# Tuning an antibody against a Streptomyces DUF7674 protein

The target is a DUF7674 domain-containing protein from Streptomyces, possibly just one domain of it. The binder is an antibody Fv.

Target sequence: MVSRARTRRKALDVLERVQATGSQEDRTAVVTGFLEVLLMAADQGFDLRTVWGDLGTESRAACLALNEFWGVESPGWMRAS

Starting Fv: VH: QVQLQESGPGLVKPSETLSLTCTVSGFSISDNNWHWVRQAPGKGLEWLGVIFSFGVTFYNTPFTSRLTISVDTSKNQFSLKLSSVTAADTAVYYCARWRDSTFDHWGQGTLVTVSS VL: EIVLTQSPDFQSVTPKEKVTITCRASQSLGKRLHWYQQKPDQSPKLLIKHATTLESGIPSRFSGSGSGTDFTLTINSLEAEDAATYYCQQNYGSPITFGQGTKLEIK

The site is mostly helical and comes in two stretches, one including target Q24, R27, T28 and V31, the other A65, E68, F69 and W70. Residues are numbered sequentially along each chain, not by an antibody scheme. All structures and effects here come from comparing computed models, and none is measured.

## 1. Heavy-chain F58Y

Taken on its own, heavy-chain F58Y is predicted to be binding-neutral. The CDR-H2 phenylalanine lies against target V31, T32, E36, L66, F69 and W70. Tyrosine hydrogen-bonds to E36 but lets go of V31 and L66, so the polar gain may simply offset the lost packing. The starting design remains the baseline.

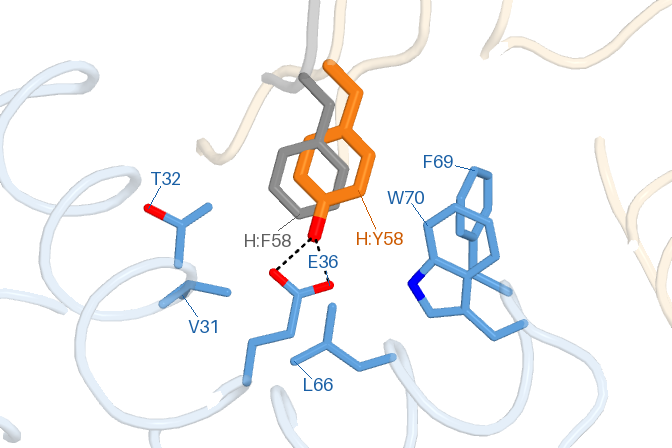
Heavy-chain F58Y, with the old side chain in gray, the new one in orange, and target V31, T32, E36, L66, F69 and W70 in blue. Only one of the repeated predictions is pictured each time, with dashes for its possible hydrogen bonds; the text counts only contacts that most of the models share.

## 2. Heavy-chain H35F

The predicted consequence of heavy-chain H35F is preserved binding. Both rings at this CDR-H1 position rest against target F69, which suggests that either can do the job. Nearby, CDR-H2 gains some contacts and loses others. The baseline keeps its histidine.

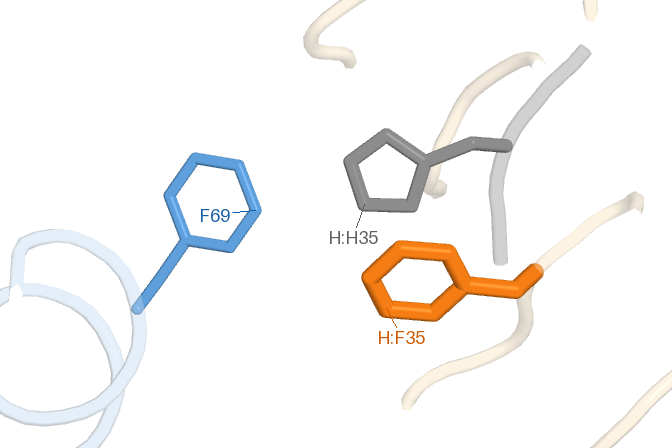
Heavy-chain H35F beside target F69.

## 3. Heavy-chain R99S and light-chain Y92L

If heavy-chain R99S and light-chain Y92L were made, modelled binding would probably be about the same. Before and after, the CDR-H3 residue only grazes target E68 and the CDR-L3 residue only grazes target W70, so there seems little to lose in this pose. Neither mutation is kept.

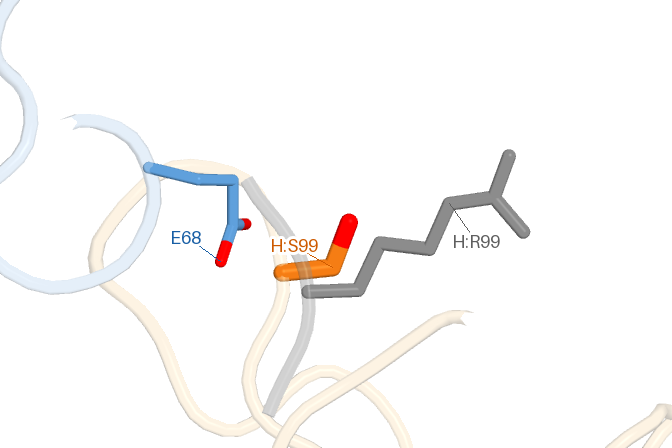
Heavy-chain R99S beside target E68.

## 4. Heavy-chain W98N

By itself, heavy-chain W98N appears to favor binding strongly in the prediction. Tryptophan and the much smaller asparagine both touch target F69 from CDR-H3, so the differences lie elsewhere. Heavy-chain N33 gains a hydrogen bond to the target A65 backbone and heavy-chain F54 reaches target L66, while heavy-chain F58 slips off target L66 and W70.

Removing bulk may let the neighboring loops settle better against the helix. This mutant becomes the baseline.

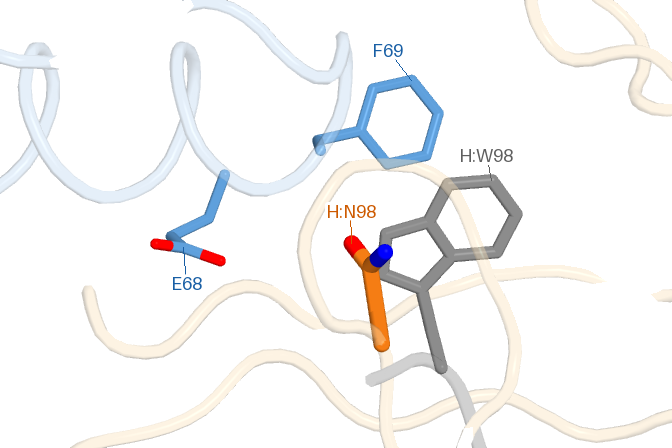
Heavy-chain W98N with target E68 and F69.

## 5. Heavy-chain N33R and light-chain Y92H

The expected consequence of heavy-chain N33R with light-chain Y92H is greatly weakened binding. In CDR-H1, arginine gives up the hydrogen bond to target A65 for a salt bridge with E68 and contact with F69. Light-chain position 92 stays at the fringe of target W70.

The long arginine may displace the neighboring CDR-H2, whose bonds to target Q24 rearrange, but the two mutations cannot be judged separately. Both are dropped.

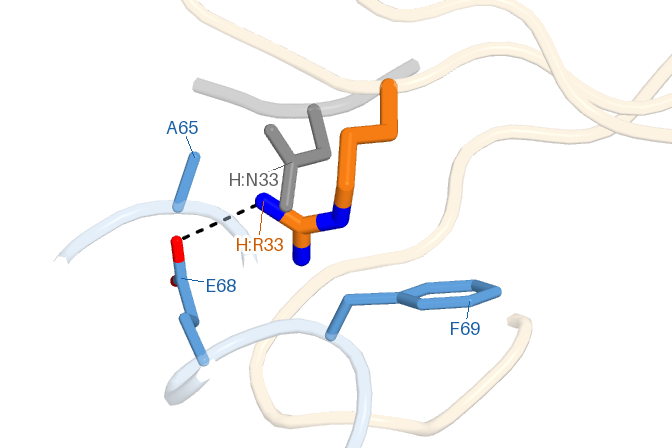
Heavy-chain N33R with target A65, E68 and F69.

## 6. Heavy-chain S53D and N98H

If heavy-chain S53D and N98H were made, predicted binding would be badly compromised. Position 53 in CDR-H2 hardly meets target A65 either way, and histidine 98 still touches target F69. However, the three contacts gained with W98N disappear, including the bond from heavy-chain N33 to target A65.

A ring at 98 may undo that fit, though the added negative charge could also contribute. The baseline stands.

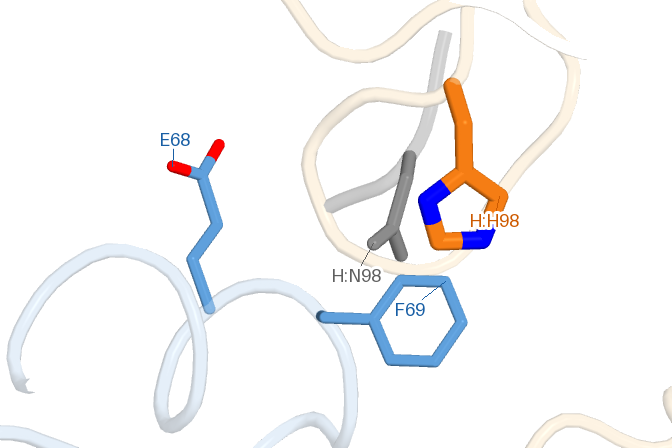
Heavy-chain N98H with target E68 and F69.

## 7. Heavy-chain S101K

Taken alone, heavy-chain S101K is predicted to disfavor binding sharply. The CDR-H3 serine shares a backbone-to-backbone hydrogen bond with target E68 and sits against W70. Lysine may be too long for so close an approach, but the mutant cannot be placed reliably on the target, so there are no new contacts to check that against. It is not kept.

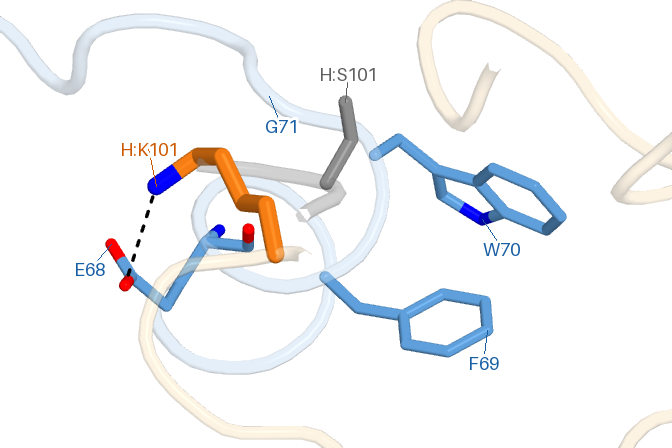
Heavy-chain S101K with target E68, F69, W70 and G71.

## 8. Heavy-chain G55S

The computed consequence of heavy-chain G55S is weakened binding. The backbone hydrogen bond to target Q24 survives, but neighboring heavy-chain F54 loses its own to target R27. Glycine allows backbone angles that other residues resist, and CDR-H2 may need that freedom to make both bonds. Glycine stays.

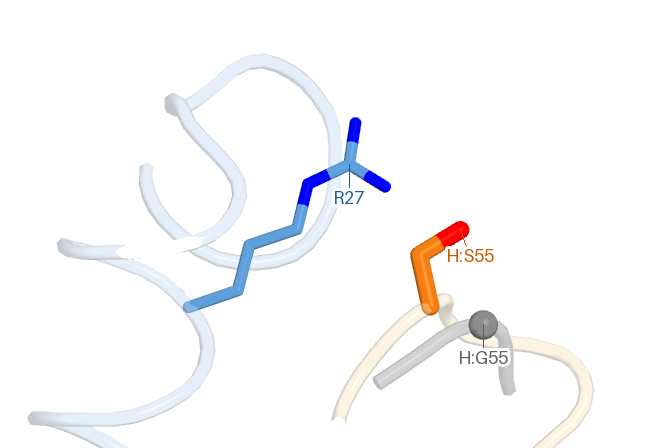
Heavy-chain G55S beside target R27.

## 9. Heavy-chain N33F and N98W

If heavy-chain N33F and N98W were made, modelled binding would probably hold steady. Phenylalanine replaces the hydrogen bond to target A65 with packing across A65, E68 and F69. The restored tryptophan touches target F69 and bonds to its backbone.

This mutant is the starting design plus N33F, yet it matches the much better baseline. Aromatic packing at 33 therefore seems to offer an alternative to the pair of asparagines. The baseline retains heavy-chain N33 and N98.

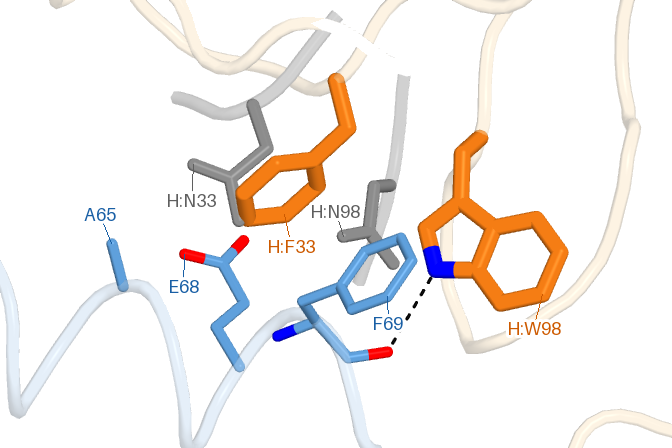
Heavy-chain N33F and N98W with target A65, E68 and F69.

## 10. Heavy-chain S101G and light-chain G93S

Taken together, heavy-chain S101G and light-chain G93S are predicted to favor binding. Glycine keeps the backbone bond with target E68 but sheds serine's contact with W70, while position 93 in CDR-L3 only brushes W70 either way. Light-chain N91 loses some packing and moves its hydrogen bond from the backbone of target F69 to that of W70.

A smaller residue at 101 may ease the fit around the helix end, although neither mutation is tested alone. Both join the baseline.

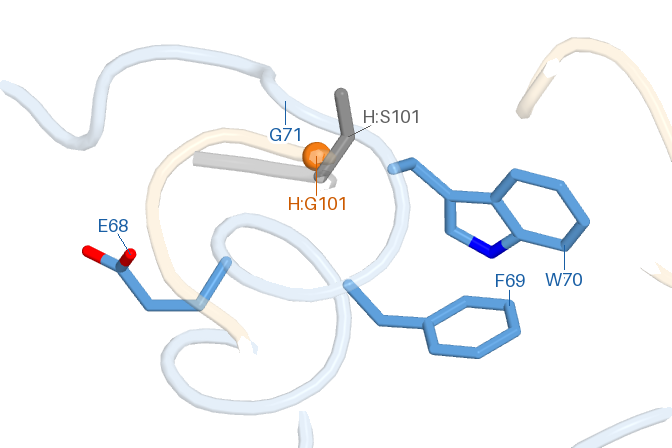
Heavy-chain S101G with target E68, F69, W70 and G71.

## 11. Heavy-chain N33H

The predicted consequence of heavy-chain N33H is much weaker binding. Histidine keeps the bond to the target A65 backbone, adds packing, and hydrogen-bonds to E68. Meanwhile, heavy-chain F52 loses contact with target A65, and heavy-chain D100 loses a backbone bond to target E68. The ring seems to make its contacts at its neighbors' expense, and the baseline is unchanged.

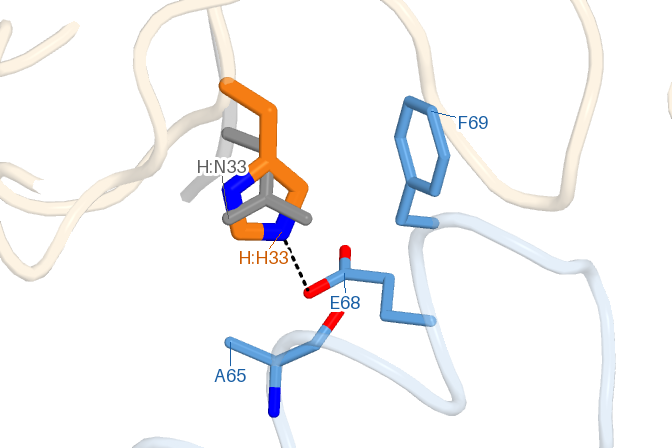
Heavy-chain N33H with target A65, E68 and F69.

## 12. Heavy-chain F54W and F58H

If heavy-chain F54W and F58H were made, binding would be expected to suffer severely. Tryptophan 54 holds on to target R27, A62 and A65 but loses V31. Phenylalanine 58 covers target V31, T32 and F69, whereas histidine merely skims T32 and E36. Both changes thin the hydrophobic contact from CDR-H2, so either could be responsible. Neither is carried forward.

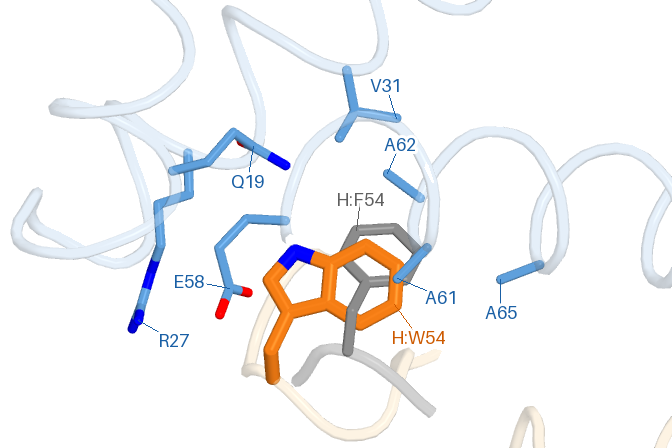
Heavy-chain F54W among target residues including R27, V31, A62 and A65.

## 13. Heavy-chain N33H and light-chain R32Y

As a pair, heavy-chain N33H and light-chain R32Y appear to disfavor modelled binding heavily. Histidine bonds to target E68 instead of the A65 backbone. The same heavy-chain F52 and D100 contacts vanish, along with the salt bridge from heavy-chain R99 to target E68. In CDR-L1, tyrosine loses arginine's hydrogen bond to the target W70 backbone.

Since N33H is very costly alone, the tyrosine's share is unclear. The baseline stands.

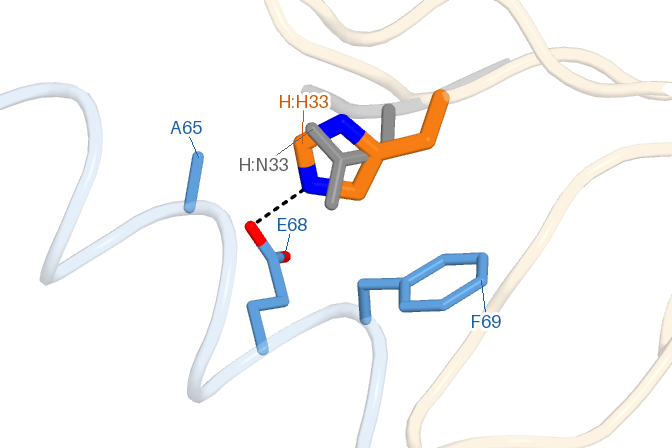
Heavy-chain N33H beside target A65, E68 and F69.

## 14. Heavy-chain N33H and V56S

The computed consequence of heavy-chain N33H with V56S is a large loss of binding. Histidine touches target A65 without asparagine's hydrogen bond. In CDR-H2, valine lies across target R27, T28 and V31, while serine bonds to the R27 backbone and touches T28 but leaves V31. N33H could account for a loss this large by itself. Neither mutation is kept.

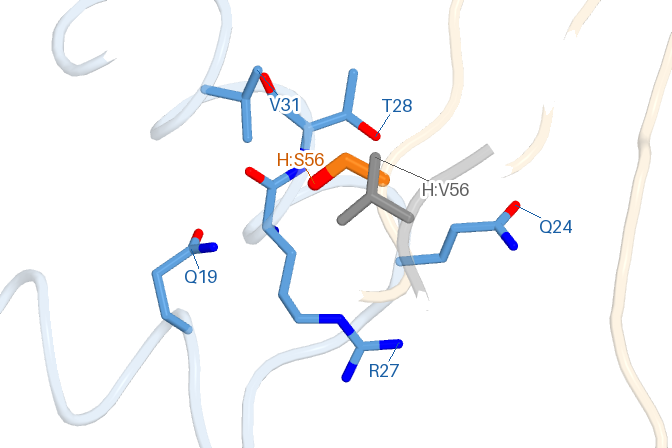
Heavy-chain V56S with target Q19, Q24, R27, T28 and V31.

## 15. Heavy-chain V56S and R99H

If heavy-chain V56S and R99H were made, predicted binding would probably be compromised. Serine scarcely reaches the three target residues that valine covers, and heavy-chain F54 loses its backbone bond to target R27. Histidine reduces arginine's salt bridge with target E68 to a hydrogen bond. Lost packing and lost charge pairing are both plausible causes, and the baseline stays as it is.

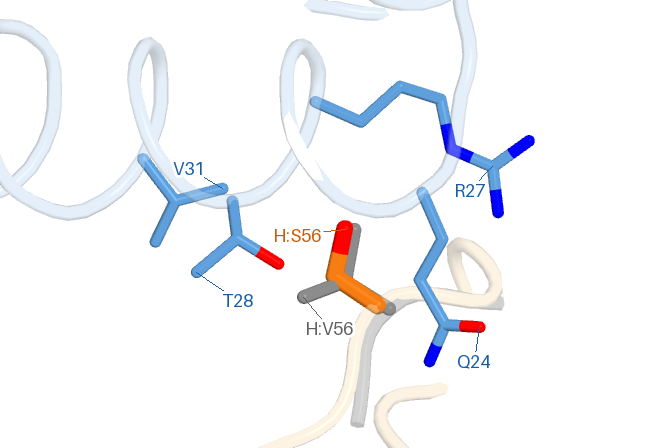
Heavy-chain V56S with target Q24, R27, T28 and V31.

## What this target wants from a binder

The best design carries heavy-chain W98N and S101G with light-chain G93S. It is predicted to bind far better than the starting Fv, with moderate confidence in the modelled interface.

Final Fv: VH: QVQLQESGPGLVKPSETLSLTCTVSGFSISDNNWHWVRQAPGKGLEWLGVIFSFGVTFYNTPFTSRLTISVDTSKNQFSLKLSSVTAADTAVYYCARNRDGTFDHWGQGTLVTVSS VL: EIVLTQSPDFQSVTPKEKVTITCRASQSLGKRLHWYQQKPDQSPKLLIKHATTLESGIPSRFSGSGSGTDFTLTINSLEAEDAATYYCQQNYSSPITFGQGTKLEIK

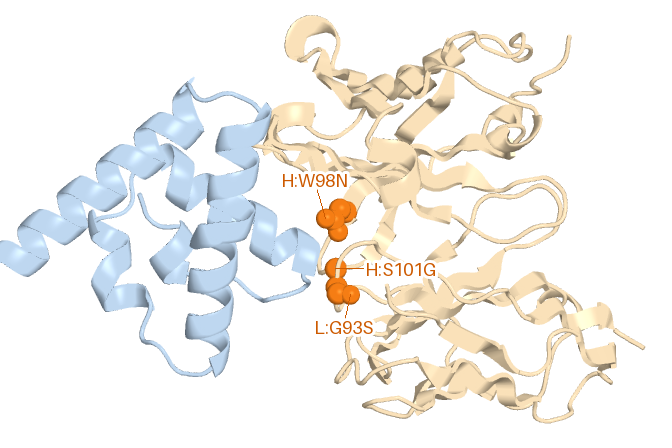
The final complex, with the target in pale blue, the binder in pale orange and the side chains that differ from the start as orange spheres.

The predictions favor a largely hydrophobic pocket around target F69, lined by heavy-chain H35, V50, F52 and F58 and light-chain I96. Heavy-chain F54, V56 and F58 extend that cover over target V31, while heavy-chain G55 appears to support the loop's backbone bonds. Phenylalanine at heavy-chain 35 and tyrosine at 58 are each tolerated in the starting design.

Around the helix end, they favor compact residues and polar contacts. Asparagines at heavy-chain 33 and 98 work well together, with phenylalanine and tryptophan a comparable pairing where tested. Target E68 is met by positively charged heavy-chain R99 and the backbones of D100 and G101, and light-chain R32 and N91 bond to the target W70 backbone.

On the heavy chain, the predictions argue against histidine at 33, lysine at 101 and serine at 55. Less certainly, because the evidence comes from paired mutations, they also discourage arginine at 33, histidine at 98 and stripping hydrophobic contact from CDR-H2.